# Shaping a minibinder for 5-hydroxyisourate hydrolase

The target is a bacterial 5-hydroxyisourate hydrolase, an enzyme of uric acid breakdown. Its site for this 64-residue minibinder spans several strands, their neighboring loops and the end of the chain.

Target sequence: MKTKNFFIVLMLAIASVSFAQEAKYQLSSHILDITKGEPAPNVKISLSKQDLKGKWTLIDEKITDANGRIPDFLKETKEGNHNGIYKLTYFTEPYFTKLNQTSFYPFIEVVFEIKDGKHYHVPITLSAFGYATYRGN

Starting binder: SERAARRLIAEMRARARALGDVVALKAVNYIEGELDNGEIEAYPALFVLRQIRAYREQERRLQQ

The predicted pose of the binder on its target:
Amino acid sequence: MKTKNFFIVLMLAIASVSFAQEAKYQLSSHILDITKGEPAPNVKISLSKQDLKGKWTLIDEKITDANGRIPDFLKETKEGNHNGIYKLTYFTEPYFTKLNQTSFYPFIEVVFEIKDGKHYHVPITLSAFGYATYRGN
Amino acid sequence: SERAARRLIAEMRARARALGDVVALKAVNYIEGELDNGEIEAYPALFVLRQIRAYREQERRLQQ
């Protein structure tokens, strides 16, 4: 009788772990090429976090997908938070080189602060001669 | 407001269609998709839409 209750609790615990293993991410980005009106795929983006001495530590580095997106920066955990100052570095020059264009920017850096548990979407709009960034969700 | 962003989207789409500006159409549709999916809020959407409009106006002037 008590062994059946152990298996039921174990199965519920396994299901809970499986549900908790569905990854959620607190930070995403994308690139819109405003000279084409299209996303910019295959662009490397690095993420760095600033320490208490003001130094940058590389956290992650990924490549934009076919929709110009990286959805999966800063995997959420239950015991910590990601509060802090971050820098996204968009390595856009190779993208323009493949288009036979010369970019004014060798790369683009965007510094921002995460202060809570909300999702942060930090994208750029891009051309060879200008960019903008904004906060989304 | 979202109402203002939706109105600007409609205005920019209509102008882009009238001018045959495919680049502007694609860019506006992209931002509309983000607004629809909750990935961008109204004020950032207005900001980026105005940037797109300014860039497309500049390109048109350079072609005269």

All structures here are computer models, and every effect on binding is predicted from them rather than measured. Each design makes one or more replacements in the template, the best binder so far.

## Helix 2, helix 3 and the loop between them

Problem: What does E39R, a charge reversal in the binder's loop, do?

Solution: Predicted affinity is essentially unchanged. The glutamate forms a salt bridge with target R69. Arginine rests against R69 despite their like charges and keeps the backbone hydrogen bond to target N137, while binder E34 loses its bond to target Y134. The salt bridge appears dispensable here. The starting binder remains the template.

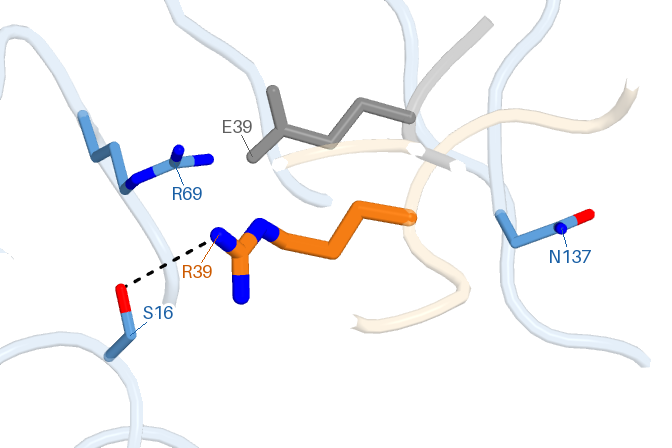
E39R near target S16, R69 and N137, with the old side chain gray, the new one orange and target residues blue. The close-ups each come from a single predicted structure, whose polar contacts are dashed; the text goes by what most predictions agree on, which may be fewer bonds.

Problem: How does the binder fare with Y30L in helix 2 and F47T in helix 3?

Solution: Predicted affinity holds level, and the template stays. Leucine trades the tyrosine's contacts with target H30 and L32 for target E38, and threonine gives up the phenylalanine's contact with target A132. Binder E34 also loses its salt bridge to target R69, and binder Y55 leaves target I34. The contacts do not explain why this costs so little.

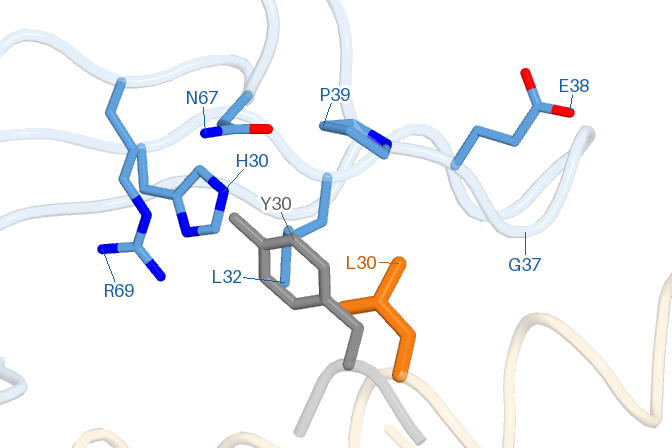
Y30L amid target H30, L32, G37, E38, P39, N67 and R69.

Problem: What follows from A27Q in helix 2?

Solution: Predicted affinity decreases. Alanine only grazes target L32 and G37, and with glutamine the binder cannot be placed reliably. A longer, polar side chain may not fit where the helix approaches the target, so alanine stays.

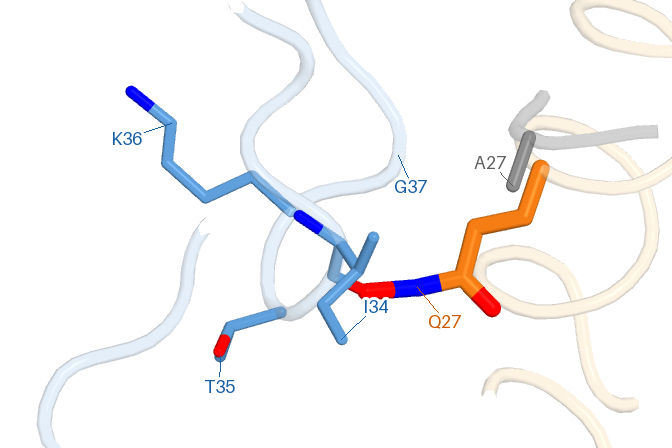
A27Q beside target I34, T35, K36 and G37.

Problem: Does Q51I, in helix 3, make a difference?

Solution: It leaves predicted affinity about the same and is set aside. Glutamine and isoleucine each just brush target A132, so the added hydrophobic surface probably finds little to cover.

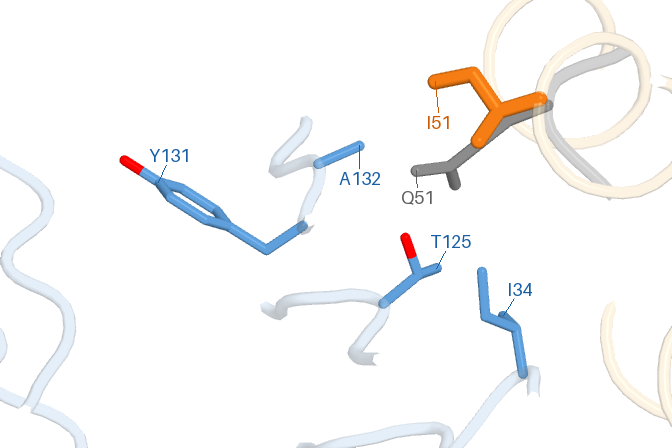
Q51I with target I34, T125, Y131 and A132.

Problem: What happens when E39H in the loop joins V48G in helix 3?

Solution: The pair is expected to reduce affinity and is dropped. In the template, E39 pairs with target R69 and V48 lies against target Y134; the new design's pose is uncertain. Glycine removes a packing side chain and tends to loosen helices, but either replacement could be responsible.

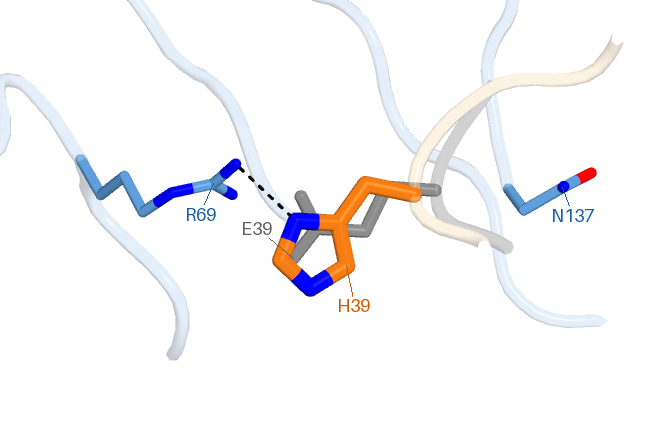
E39H with target R69 and N137.

Problem: And if the loop takes E39D and I40W together?

Solution: Predicted affinity falls, so the template stands. No dependable pose emerges. Aspartate keeps the charge that pairs with target R69 but has less reach, and tryptophan may be too bulky for the isoleucine's place on target Y134. Their effects cannot be separated.

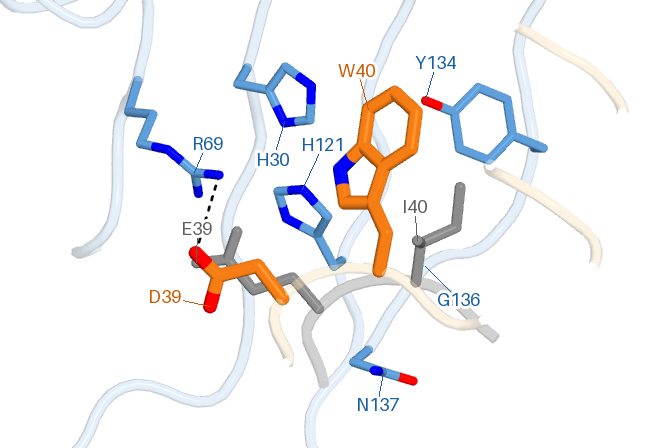
E39D and I40W among target H30, R69, H121, Y134, G136 and N137.

Problem: What does V23F bring to helix 2?

Solution: It lowers predicted affinity, and valine is retained. Valine touches both T35 and K36 in a target loop, whereas phenylalanine touches only K36. A compact, branched side chain seems to fit this loop better than a broad ring.

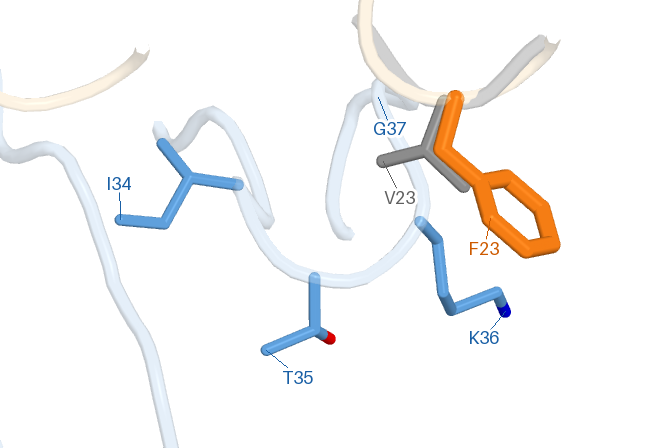
V23F next to target I34, T35, K36 and G37.

Problem: Where do E34L in helix 2 and Y55T in helix 3 lead?

Solution: Predicted affinity hardly moves, and neither is kept. Glutamate hydrogen-bonds to target H30 and Y134 and pairs with target R69, all of which leucine merely skims. Threonine keeps the tyrosine's contact with target I34 and exchanges target T35 for F129, while binder I31 settles on target L32. The new packing may offset the lost polar bonds.

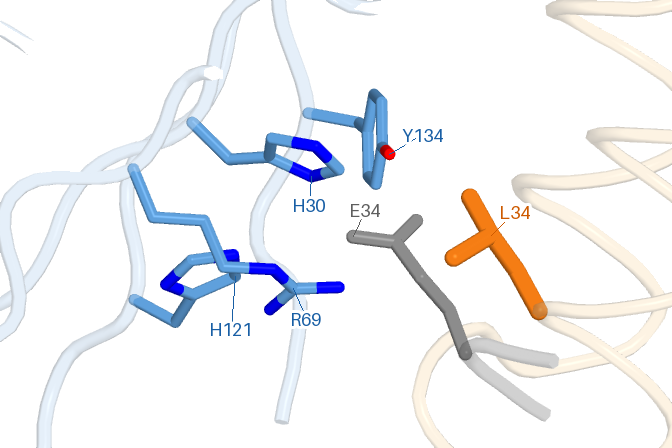
E34L with target H30, R69, H121 and Y134.

Problem: What does Y30L do on its own?

Solution: Affinity is expected to stay about level, and the template is unchanged. Position 30 moves from target H30 and L32 to G37 and E38, and binder K26 adds packing against target E38, perhaps in compensation. Since the earlier pair behaves similarly, F47T appears to matter little in that setting.

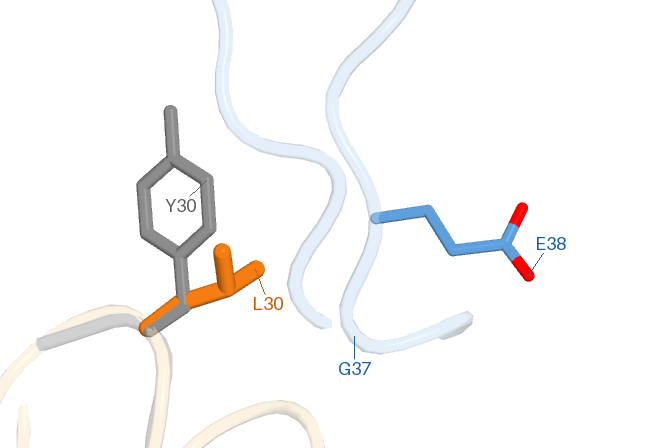
Y30L near target G37 and E38, with the old binder laid onto the new pose.

Problem: What is the effect of I40V in the loop?

Solution: There is no clear change in predicted affinity, so isoleucine stays. Valine is a carbon smaller but still rests on target Y134, suggesting that either branched side chain can cover that ring.

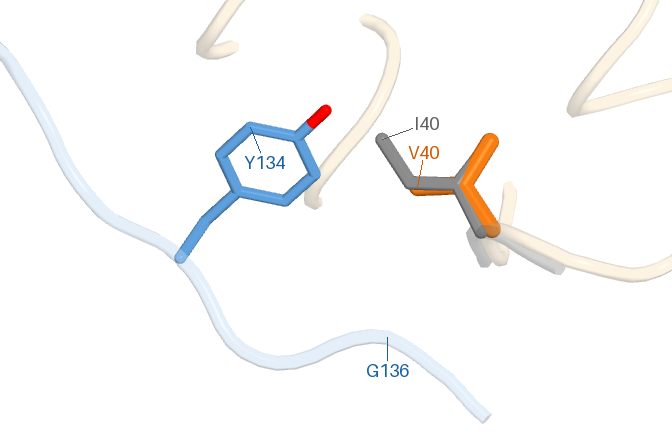
I40V beside target Y134 and G136.

Problem: How does loop replacement E39R combine with V48L in helix 3?

Solution: Predicted affinity decreases, and both are discarded. Without a trustworthy pose, the old contacts with target R69, N137 and Y134 cannot be followed. Because E39R alone is neutral, suspicion falls on V48L or the combination. Leucine may crowd target Y134 where valine fits.

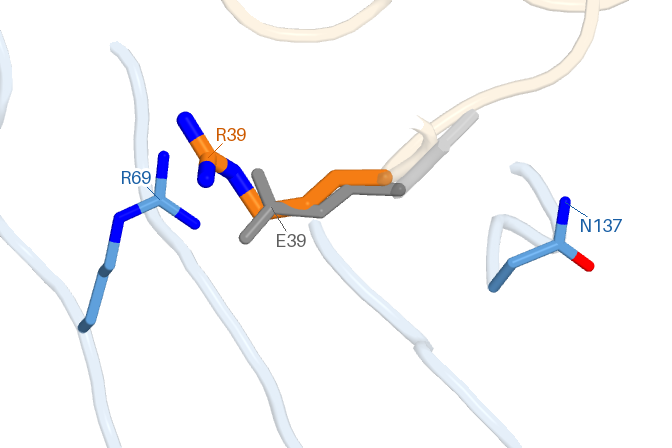
E39R alongside target R69 and N137.

Problem: What comes of placing both I31W and E34W in helix 2?

Solution: This design is expected to reduce affinity and is not adopted. In the template, I31 lightly touches target L32, and E34 bonds to target H30, R69 and Y134. With the tryptophans, the binder's placement is unresolved. Large rings a helical turn apart may overfill the interface, though neither is tested alone.

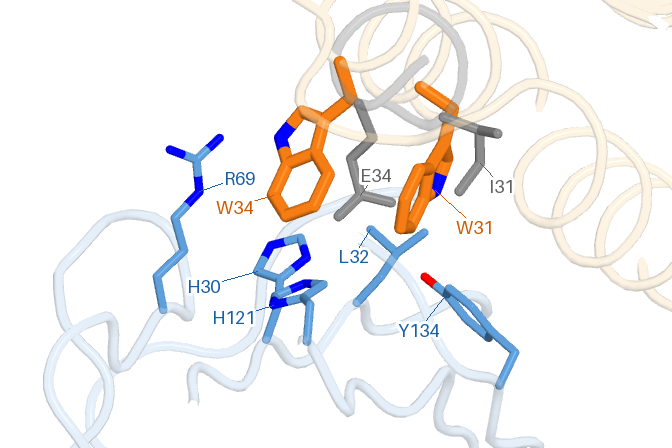
E34W and I31W among target H30, L32, R69, H121 and Y134.

## The target's chain end and its histidines

Problem: What does the charge reversal E41K do in the binder's loop?

Solution: Predicted affinity increases greatly, and this design becomes the template. Glutamate hydrogen-bonds to target N137 and lies against it; lysine keeps the packing and forms a backbone-to-backbone bond with target G136. Binder G38 and E39 release their backbone bonds to target N137, and binder E34 its bond to target Y134.

Meanwhile, binder A27 and Y30 gain hydrogen bonds to the backbones of target G37 and N67, respectively, and binder K26 packs against target E38. The binder seems to reseat as a whole. Because N137 ends the target chain, its terminal carboxylate may also prefer a positive neighbor.

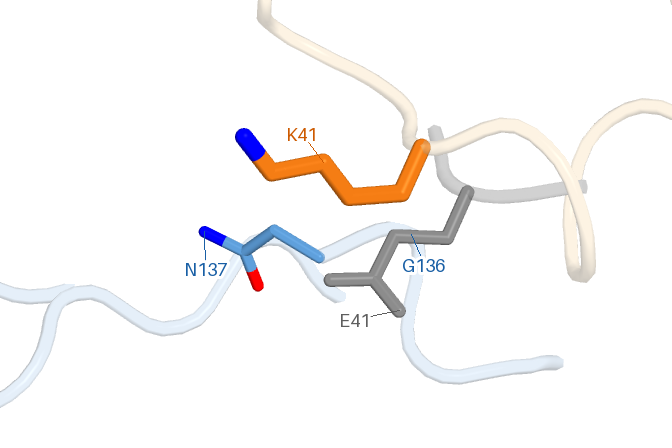
E41K with target G136 and N137.

Problem: With K41 in place, how does E34M in helix 2 fare?

Solution: Predicted affinity drops sharply, so glutamate stays. In this template it hydrogen-bonds to target H30 and H121 and pairs with target R69, while methionine retains only packing on H30. The backbone bonds from binder A27 and K41 disappear, as does the contact of binder I40 with target G136. Binder Y30, V48 and I52 gain interactions with target H30, T125 and I34, respectively, apparently too little to compensate.

Since the starting binder tolerates E34L alongside Y55T, the need for glutamate probably depends on the pose or on accompanying replacements.

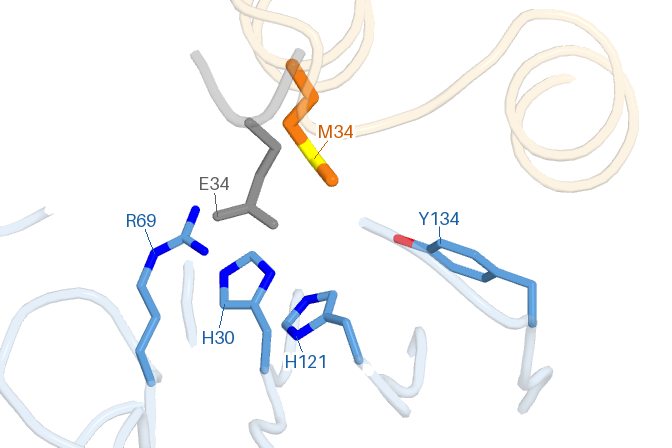
E34M amid target H30, R69, H121 and Y134.

## The helices farther from the binder's loop

Problem: What happens when E59Q removes a charge late in helix 3?

Solution: The replacement is expected to reduce affinity and is left out. Neither side chain makes a lasting contact with the target, so the contacts offer no explanation.

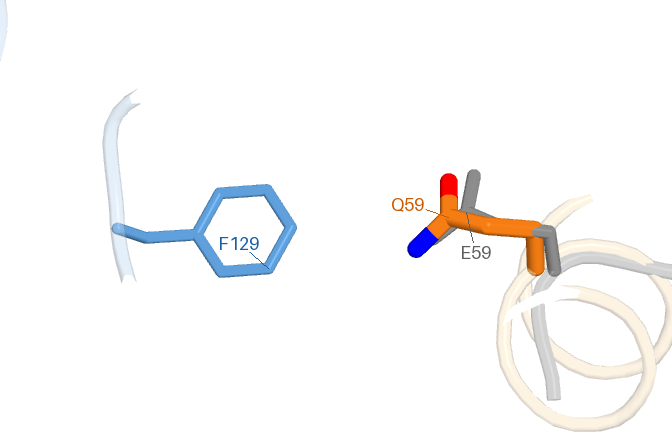
E59Q with target F129.

Problem: What results from V23I in helix 2 together with Q51I in helix 3?

Solution: The pair is expected to enhance affinity, and both enter the template. Valine by now touches only target K36, whereas isoleucine also reaches T35. Binder I51 just brushes target I34 in addition to A132, and binder I52 gains packing on target I34. Better hydrophobic coverage of this target loop is a plausible cause. Q51I alone is neutral on the earlier template, but neither replacement is isolated on this one, so the credit belongs to the pair.

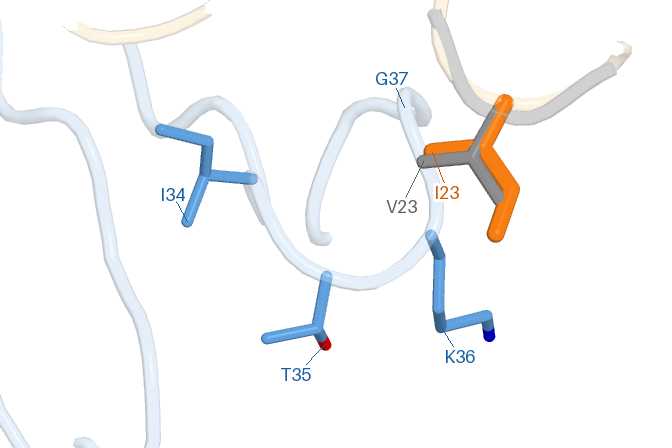
V23I beside target I34, T35, K36 and G37.

## The whole interface

The best design carries V23I, E41K and Q51I, and its predicted affinity is far above that of the starting binder.

Final binder: SERAARRLIAEMRARARALGDVIALKAVNYIEGELDNGEIKAYPALFVLRIIRAYREQERRLQQ

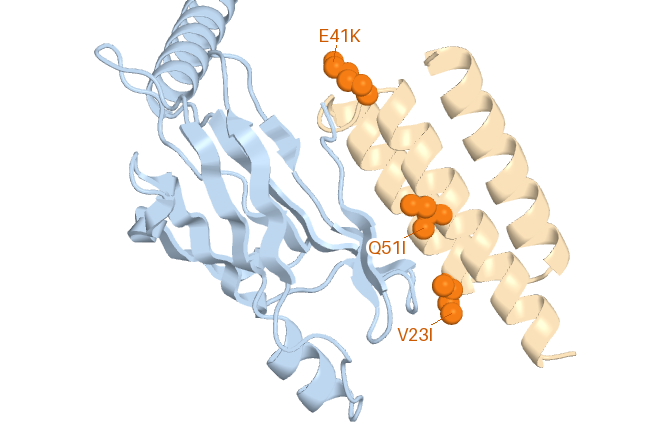
The final complex, with the target pale blue, the binder pale orange and the side chains that differ from the start as orange spheres.

At the target's chain end, the predictions favor lysine over glutamate at binder position 41, with its backbone bonded to target G136. In that pose they favor glutamate at binder position 34, linking target H30, H121 and R69. Binder E39 joins the same polar patch, although its charge appears optional in the starting design.

Along the target loop from I34 to G37, they favor a branched aliphatic residue at binder position 23, best seen as isoleucine together with I51, and a small alanine at 27. Binder I52 and Y55 cover target I34, and binder K26 pairs with target E38. Around target Y134, modest hydrophobic side chains suit the models: isoleucine or valine at binder position 40 and valine at 48. The rings at binder positions 30 and 47 look replaceable, at least on the starting template.

The predictions argue against phenylalanine at binder position 23, glutamine at 27 or 59, and methionine at 34. With less certainty, because these come only in pairs, they also disfavor tryptophan at 31, 34 or 40 and glycine or leucine at 48.